# Side-chain replacements in an antibody Fv against a Sphingomonas DUF6894 protein

The target was a DUF6894 family protein from Sphingomonas: MPKFFMHLRDGTDEVLDHDGIEMPFESVAQAALKAARDCISGDVLEGRVELKYRIDVHDEDGDIVHTLPFSSAVAIVPG

The starting antibody Fv, numbered sequentially along each chain, was: VH: EVQLVESGGGLVQPGGSLRLSCAASEFTLEDYDMSWVRQAPGKGLEWVSVILDDDVILYADSVKGRFTISRDNSKNTLYLQMNSLRAEDTGVYYCAREENAAMAYWGQGTLVTVSS VL: DIQMTQSPSSLSASVGDRVTITCQASQDIIFFLNWYQQKPGKAPKLLIFDASKLQTGVPSRFSASGSGTDFTFTISSLQPEDIATYYCHQDVFIPWTFGQGTRLEIK

Predicted complex (target, then binder):
Amino acid sequence: MPKFFMHLRDGTDEVLDHDGIEMPFESVAQAALKAARDCISGDVLEGRVELKYRIDVHDEDGDIVHTLPFSSAVAIVPG
Amino acid sequence: EVQLVESGGGLVQPGGSLRLSCAASEFTLEDYDMSWVRQAPGKGLEWVSVILDDDVILYADSVKGRFTISRDNSKNTLYLQMNSLRAEDTGVYYCAREENAAMAYWGQGTLVTVSS
Amino acid sequence: DIQMTQSPSSLSASVGDRVTITCQASQDIIFFLNWYQQKPGKAPKLLIFDASKLQTGVPSRFSASGSGTDFTFTISSLQPEDIATYYCHQDVFIPWTFGQGTRLEIK
Repeated sequence: MPKFFMHLRDGTDEVLDHDGIEMPFESVAQAALKAARDCISGDVLEGRVELKYRIDVHDEDGDIVHTLPFSSAVAIVPG
Repeated sequence: EVQLVESGGGLVQPGGSLRLSCAASEFTLEDYDMSWVRQAPGKGLEWVSVILDDDVILYADSVKGRFTISRDNSKNTLYLQMNSLRAEDTGVYYCAREENAAMAYWGQGTLVTVSS
Repeated sequence: DIQMTQSPSSLSASVGDRVTITCQASQDIIFFLNWYQQKPGKAPKLLIFDASKLQTGVPSRFSASGSGTDFTFTISSLQPEDIATYYCHQDVFIPWTFGQGTRLEIK
């Protein structure tokens, strides 16, 4: 089972996934989507919605295989 | 309105180099992910490279190691340095501004011909 | 690399016809699929993003649906200005890839 690392980035800071996650390559996009939505929902509990973040998924060689902006993970419907 | 203007295309021999420019107006280029996409004559679109708004850079495998994407924020201009050019690099090169992870705004393109 | 396969490669239709183009991805890309229109001699134009969302300023006769590996693009009533080549595009896996294009002509 290959291992992937999902890093959170916002242009100035990053939160690195040091442990990684074993999953099939075909599951990477869905895992990133869930991780982004988990982060967004956590921020909502703190009274914030920040969509400047993205998740970059790296393989074990350090190459980015998927990148997901938070703005693509949710829809914001204005009042 | 958002405008992107490519320049720097021309005729070059195989093994040569060329630098493309993409001048942006009506927006701050460094705030957006920016891509290069190319199109061989009579063929489809091929993604070449992207520079993200935090300067993370990705390349298509066909150009990795030969092409370098960059930007000069003081000139609001995106660049594509193309080295070790091959005949298969011939095509129209477009720059594009991404929005919602899709290429919402495109320039007019600049033609690169790699031929003996 | 994710291969994107469009069908048909070309078609001719009459003004007012319903036109359907399909795009198949070589693996699951969820909904991260875009549709572009390219008129002869012009740069591509984004019509649809995230499988089904209409870009601002795009006429409502354009629509799209799908998820996973199978995607459909529809023009509900073909207009003369819709003569173009249409491309699907995935932006979920690096390298990002386009379909081979579908050339649409008016007969």

Every structure and binding outcome described here came from computer modelling, with nothing measured experimentally.

## Heavy-chain Glu30Ser

Heavy-chain Glu30Ser was predicted to be neutral, and the starting design remained the running best. Neither glutamate nor serine kept a lasting contact with the target from this CDR-H1 position, which probably explains why removing the charge mattered so little.

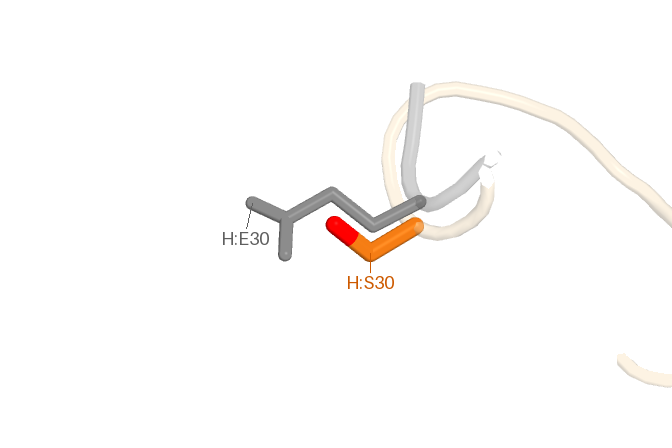
Heavy-chain Glu30Ser, with the old side chain in gray and the new one in orange; target residues, blue in these close-ups, are too distant to appear. The close-ups each come from a single predicted structure, whose polar contacts are dashed; the description keeps to bonds found in a majority of the models.

## Light-chain Ile30Lys + Phe32Ile

Light-chain Ile30Lys + Phe32Ile gave a far poorer predicted binder and was dropped. In CDR-L1, Ile30 had rested against Ala29, Gln30 and Leu33 of a target helix, while Phe32 had covered target Leu68 on a strand. The new design could not be placed reliably on the target. A charge beside a largely nonpolar patch and the loss of an aromatic face were both plausible causes, but their effects could not be separated.

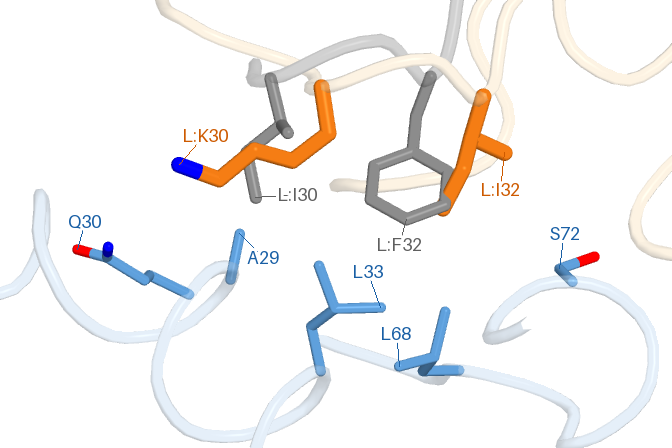
Light-chain Ile30Lys + Phe32Ile beside target Ala29, Gln30, Leu33, Leu68 and Ser72.

## Light-chain Val92Ile

Light-chain Val92Ile was predicted to be strongly deleterious, so valine stayed. This CDR-L3 residue had both lain against target His66 and hydrogen-bonded to it through its own backbone. With isoleucine, the modelling found no dependable binding arrangement. Since isoleucine adds only one carbon, the site may have been too tight to accept more bulk without displacing the backbone.

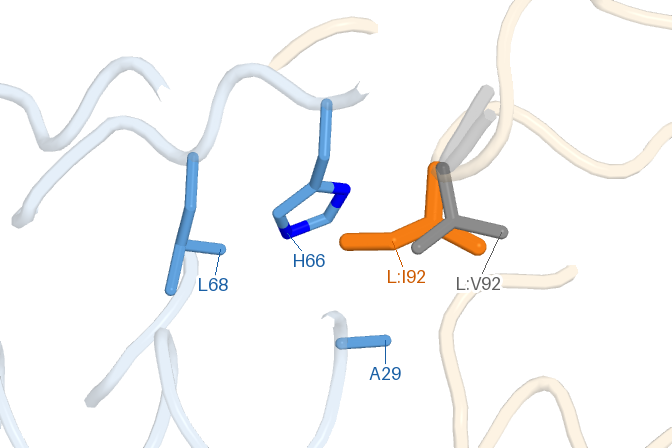
Light-chain Val92Ile with target Ala29, His66 and Leu68.

## Heavy-chain Asn100Val + light-chain Ile30Arg

Heavy-chain Asn100Val + light-chain Ile30Arg was predicted to be very harmful and was not kept. Asn100, in CDR-H3, had only grazed target Ser72, whereas Ile30 had sat firmly on the helix. The position of the altered Fv was uncertain. Arginine again brought a long, charged side chain to target Ala29 and Leu33, a likely mismatch, although losing the asparagine's polar amide could also have contributed.

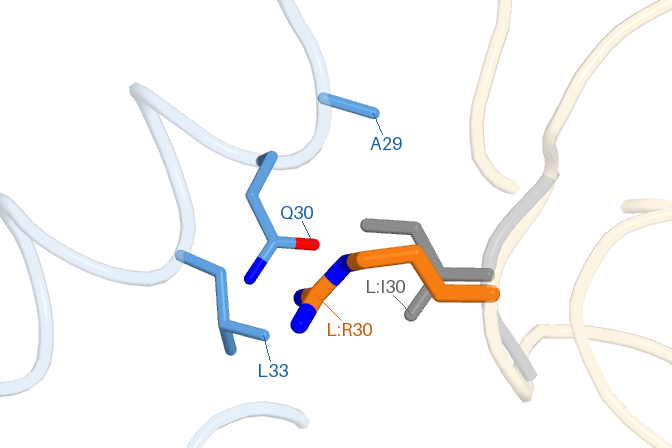
Light-chain Ile30Arg, overlaid on the earlier design's pose, with target Ala29, Gln30 and Leu33.

## Heavy-chain Asp54Gln + light-chain Ile30Trp

The design with heavy-chain Asp54Gln + light-chain Ile30Trp was a much poorer predicted binder, leaving the running best unchanged. Asp54, in CDR-H2, had nestled against target Gly11 and formed a salt bridge with target Arg54. No trustworthy complex emerged after the replacements. Glutamine lacks the charge needed for that bridge, and tryptophan may have been too large for the helix contact, so either could have been responsible.

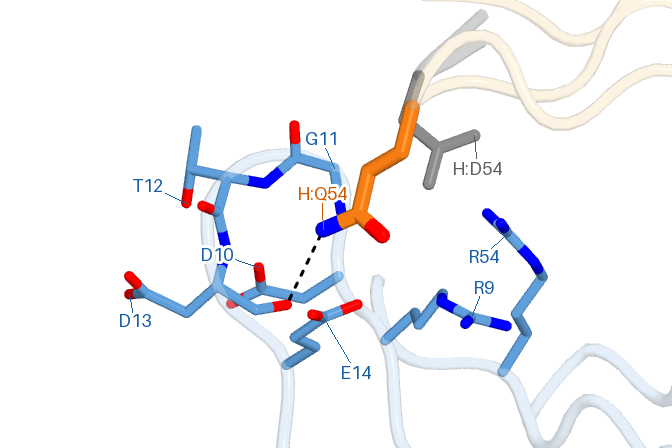
Heavy-chain Asp54Gln near target residues Arg9 through Glu14 and Arg54.

## Heavy-chain Asp53His

Heavy-chain Asp53His was predicted to be beneficial and became part of the running best. The CDR-H2 aspartate had only brushed target Arg54. Histidine also made light contact, extending it to target Asp10 and Gly11, and heavy-chain Asn100 gained a backbone hydrogen bond to target Ser72.

Position 53 began a run of three aspartates facing a target loop that was itself acidic. Removing one negative charge may have eased repulsion while sparing the Asp54 salt bridge, though such faint contacts left the explanation tentative.

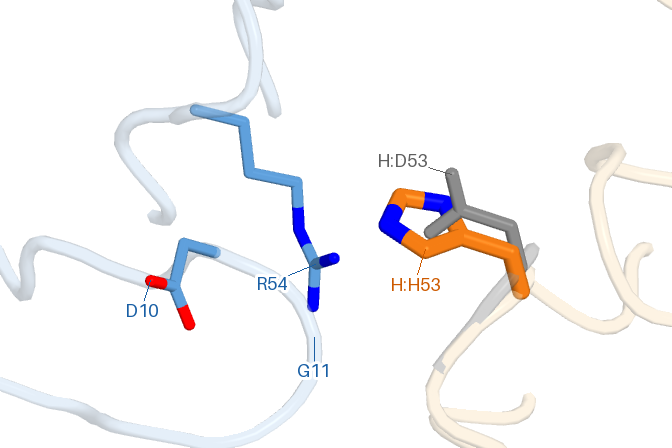
Heavy-chain Asp53His with target Asp10, Gly11 and Arg54.

## Heavy-chain Leu58Ser

Heavy-chain Leu58Ser was predicted to be harmless but offered no gain, and leucine was retained. Leu58, in CDR-H2, had lain against target Ile64, which the shorter serine scarcely reached. Heavy-chain Val56 took up contact with Ile64, perhaps compensating for the lost hydrophobic surface. Heavy-chain Asp54 also came close to the like-charged target Asp56, with no evident net penalty.

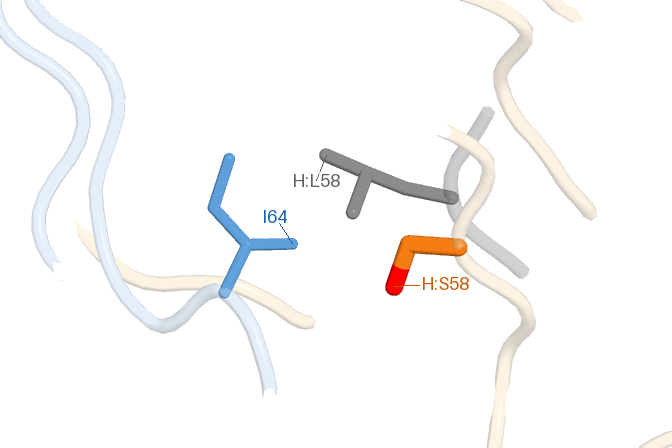
Heavy-chain Leu58Ser next to target Ile64.

## Light-chain Ile30Tyr

On its own, light-chain Ile30Tyr made a far poorer predicted binder and was discarded. Isoleucine's fit against target Ala29, Gln30 and Leu33 gave way to a complex with no well-defined geometry. This design showed that position 30 alone could account for a large predicted loss. Taken with the lysine, arginine and tryptophan designs, it suggested that the helix had little room for long or bulky side chains.

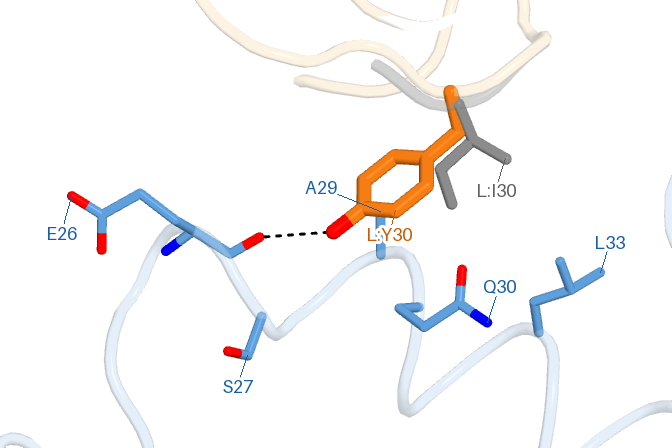
Light-chain Ile30Tyr with target Glu26, Ser27, Ala29, Gln30 and Leu33.

## Heavy-chain Ala101Thr

A better predicted binder resulted from heavy-chain Ala101Thr, which joined His53 in the running best. In the preceding best, this CDR-H3 alanine had made only glancing contact with target Pro69, whereas threonine settled against the proline ring. The small branched side chain probably filled space that alanine had left open. The gain came even though heavy-chain Asn100 lost its backbone hydrogen bond to target Ser72, suggesting that this bond was dispensable.

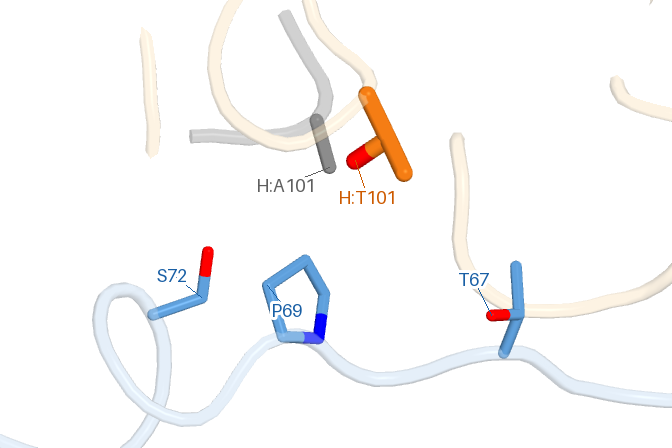
Heavy-chain Ala101Thr with target Thr67, Pro69 and Ser72.

## Heavy-chain Thr101Trp + light-chain Trp96His

Heavy-chain Thr101Trp + light-chain Trp96His was predicted to be highly deleterious and was not carried forward. The new tryptophan kept threonine's contact with target Pro69 and added target Thr67. In CDR-L3, Trp96 had just skimmed Thr67, and histidine made no persistent target contact.

These contacts did not explain so large a loss. Light-chain position 96 commonly lies where the two variable domains meet, so shrinking it, or crowding CDR-H3 with a large ring, may have disturbed the loops' support.

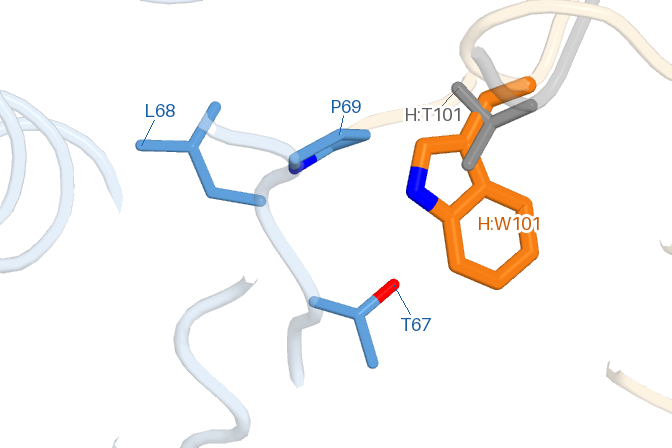
Heavy-chain Thr101Trp with target Thr67, Leu68 and Pro69.

## Heavy-chain Asn100Phe + light-chain Phe93Leu

Heavy-chain Asn100Phe + light-chain Phe93Leu was predicted to be severely harmful, and both original residues stayed. In the running best, Asn100 had hydrogen-bonded to target Ser71, while Phe93 in CDR-L3 had fitted against target Phe25, Val28 and Ala29. The modelling gave no convincing placement for the new design. Phenylalanine cannot make a side-chain hydrogen bond like asparagine's, and leucine offers less surface than an aromatic ring, but neither replacement could be singled out.

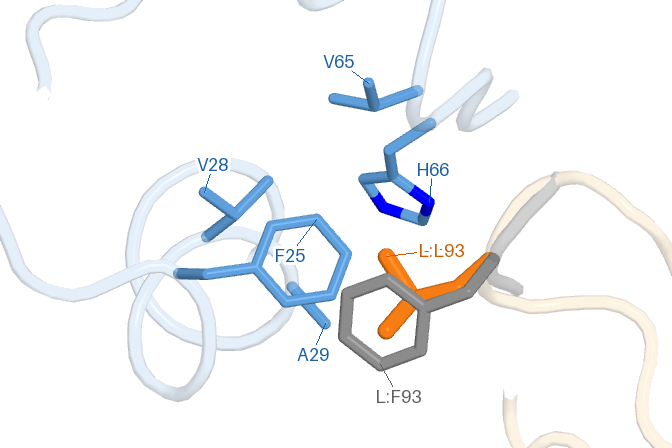
Light-chain Phe93Leu among target Phe25, Val28, Ala29, Val65 and His66.

## Heavy-chain Leu29Phe + light-chain Ile30Leu

With heavy-chain Leu29Phe + light-chain Ile30Leu, the Fv was a better predicted binder, and both replacements entered the running best. Heavy-chain position 29, in CDR-H1, had no sustained target contact before or after. Light-chain Leu30 kept target Ala29 and Gln30 but gave up Leu33.

Leucine preserved isoleucine's size and nonpolar character, which probably explained why it was accepted, but the contacts did not account for a gain. Phenylalanine is common at heavy-chain position 29, where it usually points inward, and might have steadied the loop.

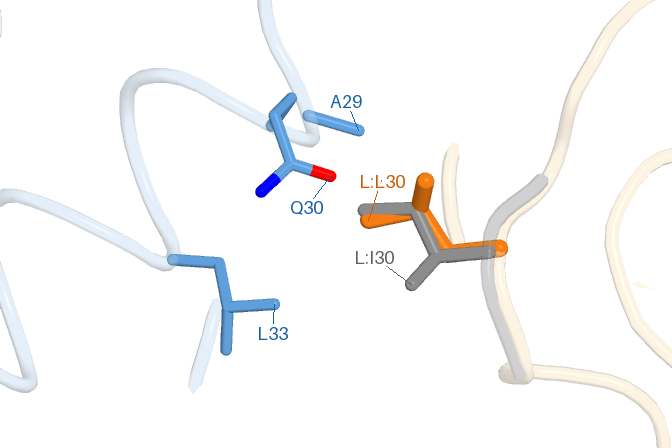
Light-chain Ile30Leu with target Ala29, Gln30 and Leu33.

## Light-chain Phe31Ile

The predicted effect of light-chain Phe31Ile was neutral, so the running best kept phenylalanine. Its ring had reached from CDR-L1 to target Leu33, whereas isoleucine held no regular contact. Neighboring light-chain Phe32 gained contact with target Ser72. Either that offset the loss or Phe31 had contributed little.

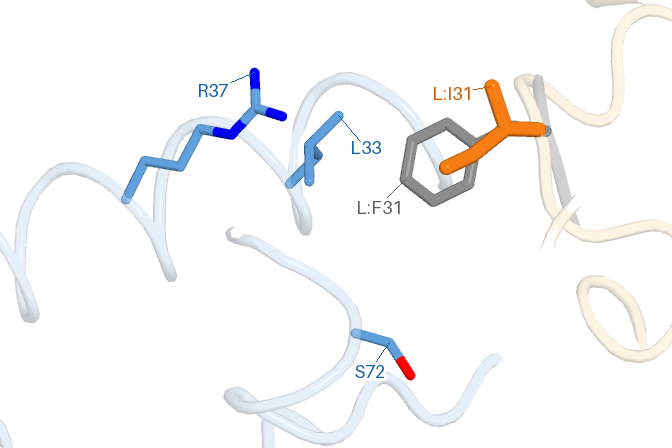
Light-chain Phe31Ile with target Leu33, Arg37 and Ser72.

## Light-chain Phe93Trp

Light-chain Phe93Trp produced a poorer predicted binder and was set aside. Tryptophan retained the contacts with target Phe25, Val28 and Ala29 and also reached target His66, so a broader footprint did not translate into better predicted binding. The larger ring may have strained a site already well filled by phenylalanine. The earlier leucine design was consistent with a narrow preference here, although it had carried a second replacement.

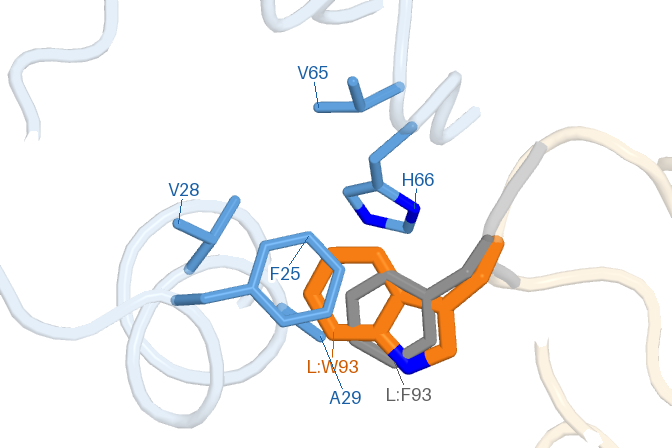
Light-chain Phe93Trp among target Phe25, Val28, Ala29, Val65 and His66.

## Light-chain Leu30Ile

Reversing the earlier replacement with light-chain Leu30Ile was predicted to be neutral, and leucine stayed in the running best. Isoleucine regained target Leu33 while keeping Ala29 and Gln30. Because the two isomers performed alike with heavy-chain Phe29 present, the earlier paired gain more likely came from Leu29Phe, acting indirectly.

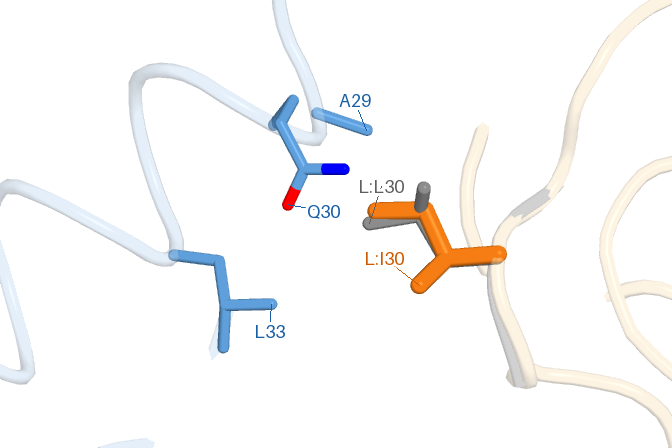
Light-chain Leu30Ile with target Ala29, Gln30 and Leu33.

## The overall best design and the target's preferences

The best design carried heavy-chain Leu29Phe + Asp53His + Ala101Thr and light-chain Ile30Leu. It was a far better predicted binder than the starting Fv, although its modelled interface was only moderately certain.

Its sequence was: VH: EVQLVESGGGLVQPGGSLRLSCAASEFTFEDYDMSWVRQAPGKGLEWVSVILHDDVILYADSVKGRFTISRDNSKNTLYLQMNSLRAEDTGVYYCAREENTAMAYWGQGTLVTVSS VL: DIQMTQSPSSLSASVGDRVTITCQASQDILFFLNWYQQKPGKAPKLLIFDASKLQTGVPSRFSASGSGTDFTFTISSLQPEDIATYYCHQDVFIPWTFGQGTRLEIK

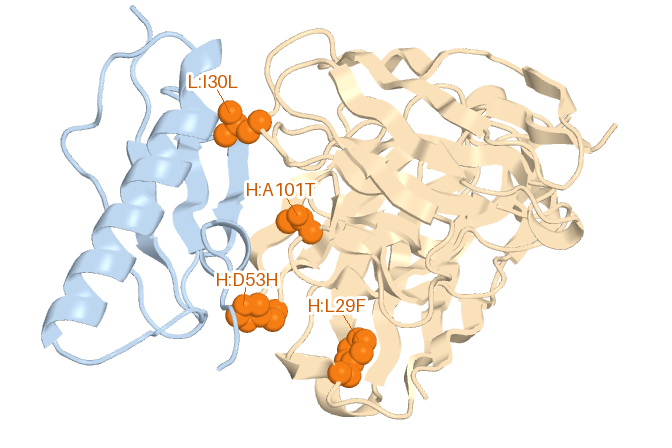
The whole final complex, with the target in pale blue, the binder in pale orange and the side chains that differ from the start as orange spheres.

On the light chain, the predictions favored closely sized nonpolar residues: leucine or isoleucine at 30 against the target helix, valine at 92 against target His66, and phenylalanine at 93 against target Phe25, Val28 and Ala29. The backbone hydrogen bonds from light-chain Val92 to target His66 and from light-chain Ile94 to target Val65 persisted in the best design. So did light-chain Gln27 on target Phe25 and Phe32 on target Leu68, though neither was tested alone.

On the heavy chain, the predictions favored histidine over aspartate at 53, threonine over alanine at 101 against target Pro69, and probably phenylalanine at 29. The best design also kept heavy-chain Leu52 and Asp54 against target Arg54, and Asn100 hydrogen-bonded to target Ser71. Asp54 and Asn100 were replaced only in pairs, so the case for an acid and a polar amide there remained suggestive. Heavy-chain positions 30 and 58 and light-chain position 31 each tolerated a smaller residue.

The predictions argued most clearly against extra bulk at light-chain positions 30, 92 and 93, and less directly against positive charge at light-chain 30. They favored a close fit over simply reaching more of the target.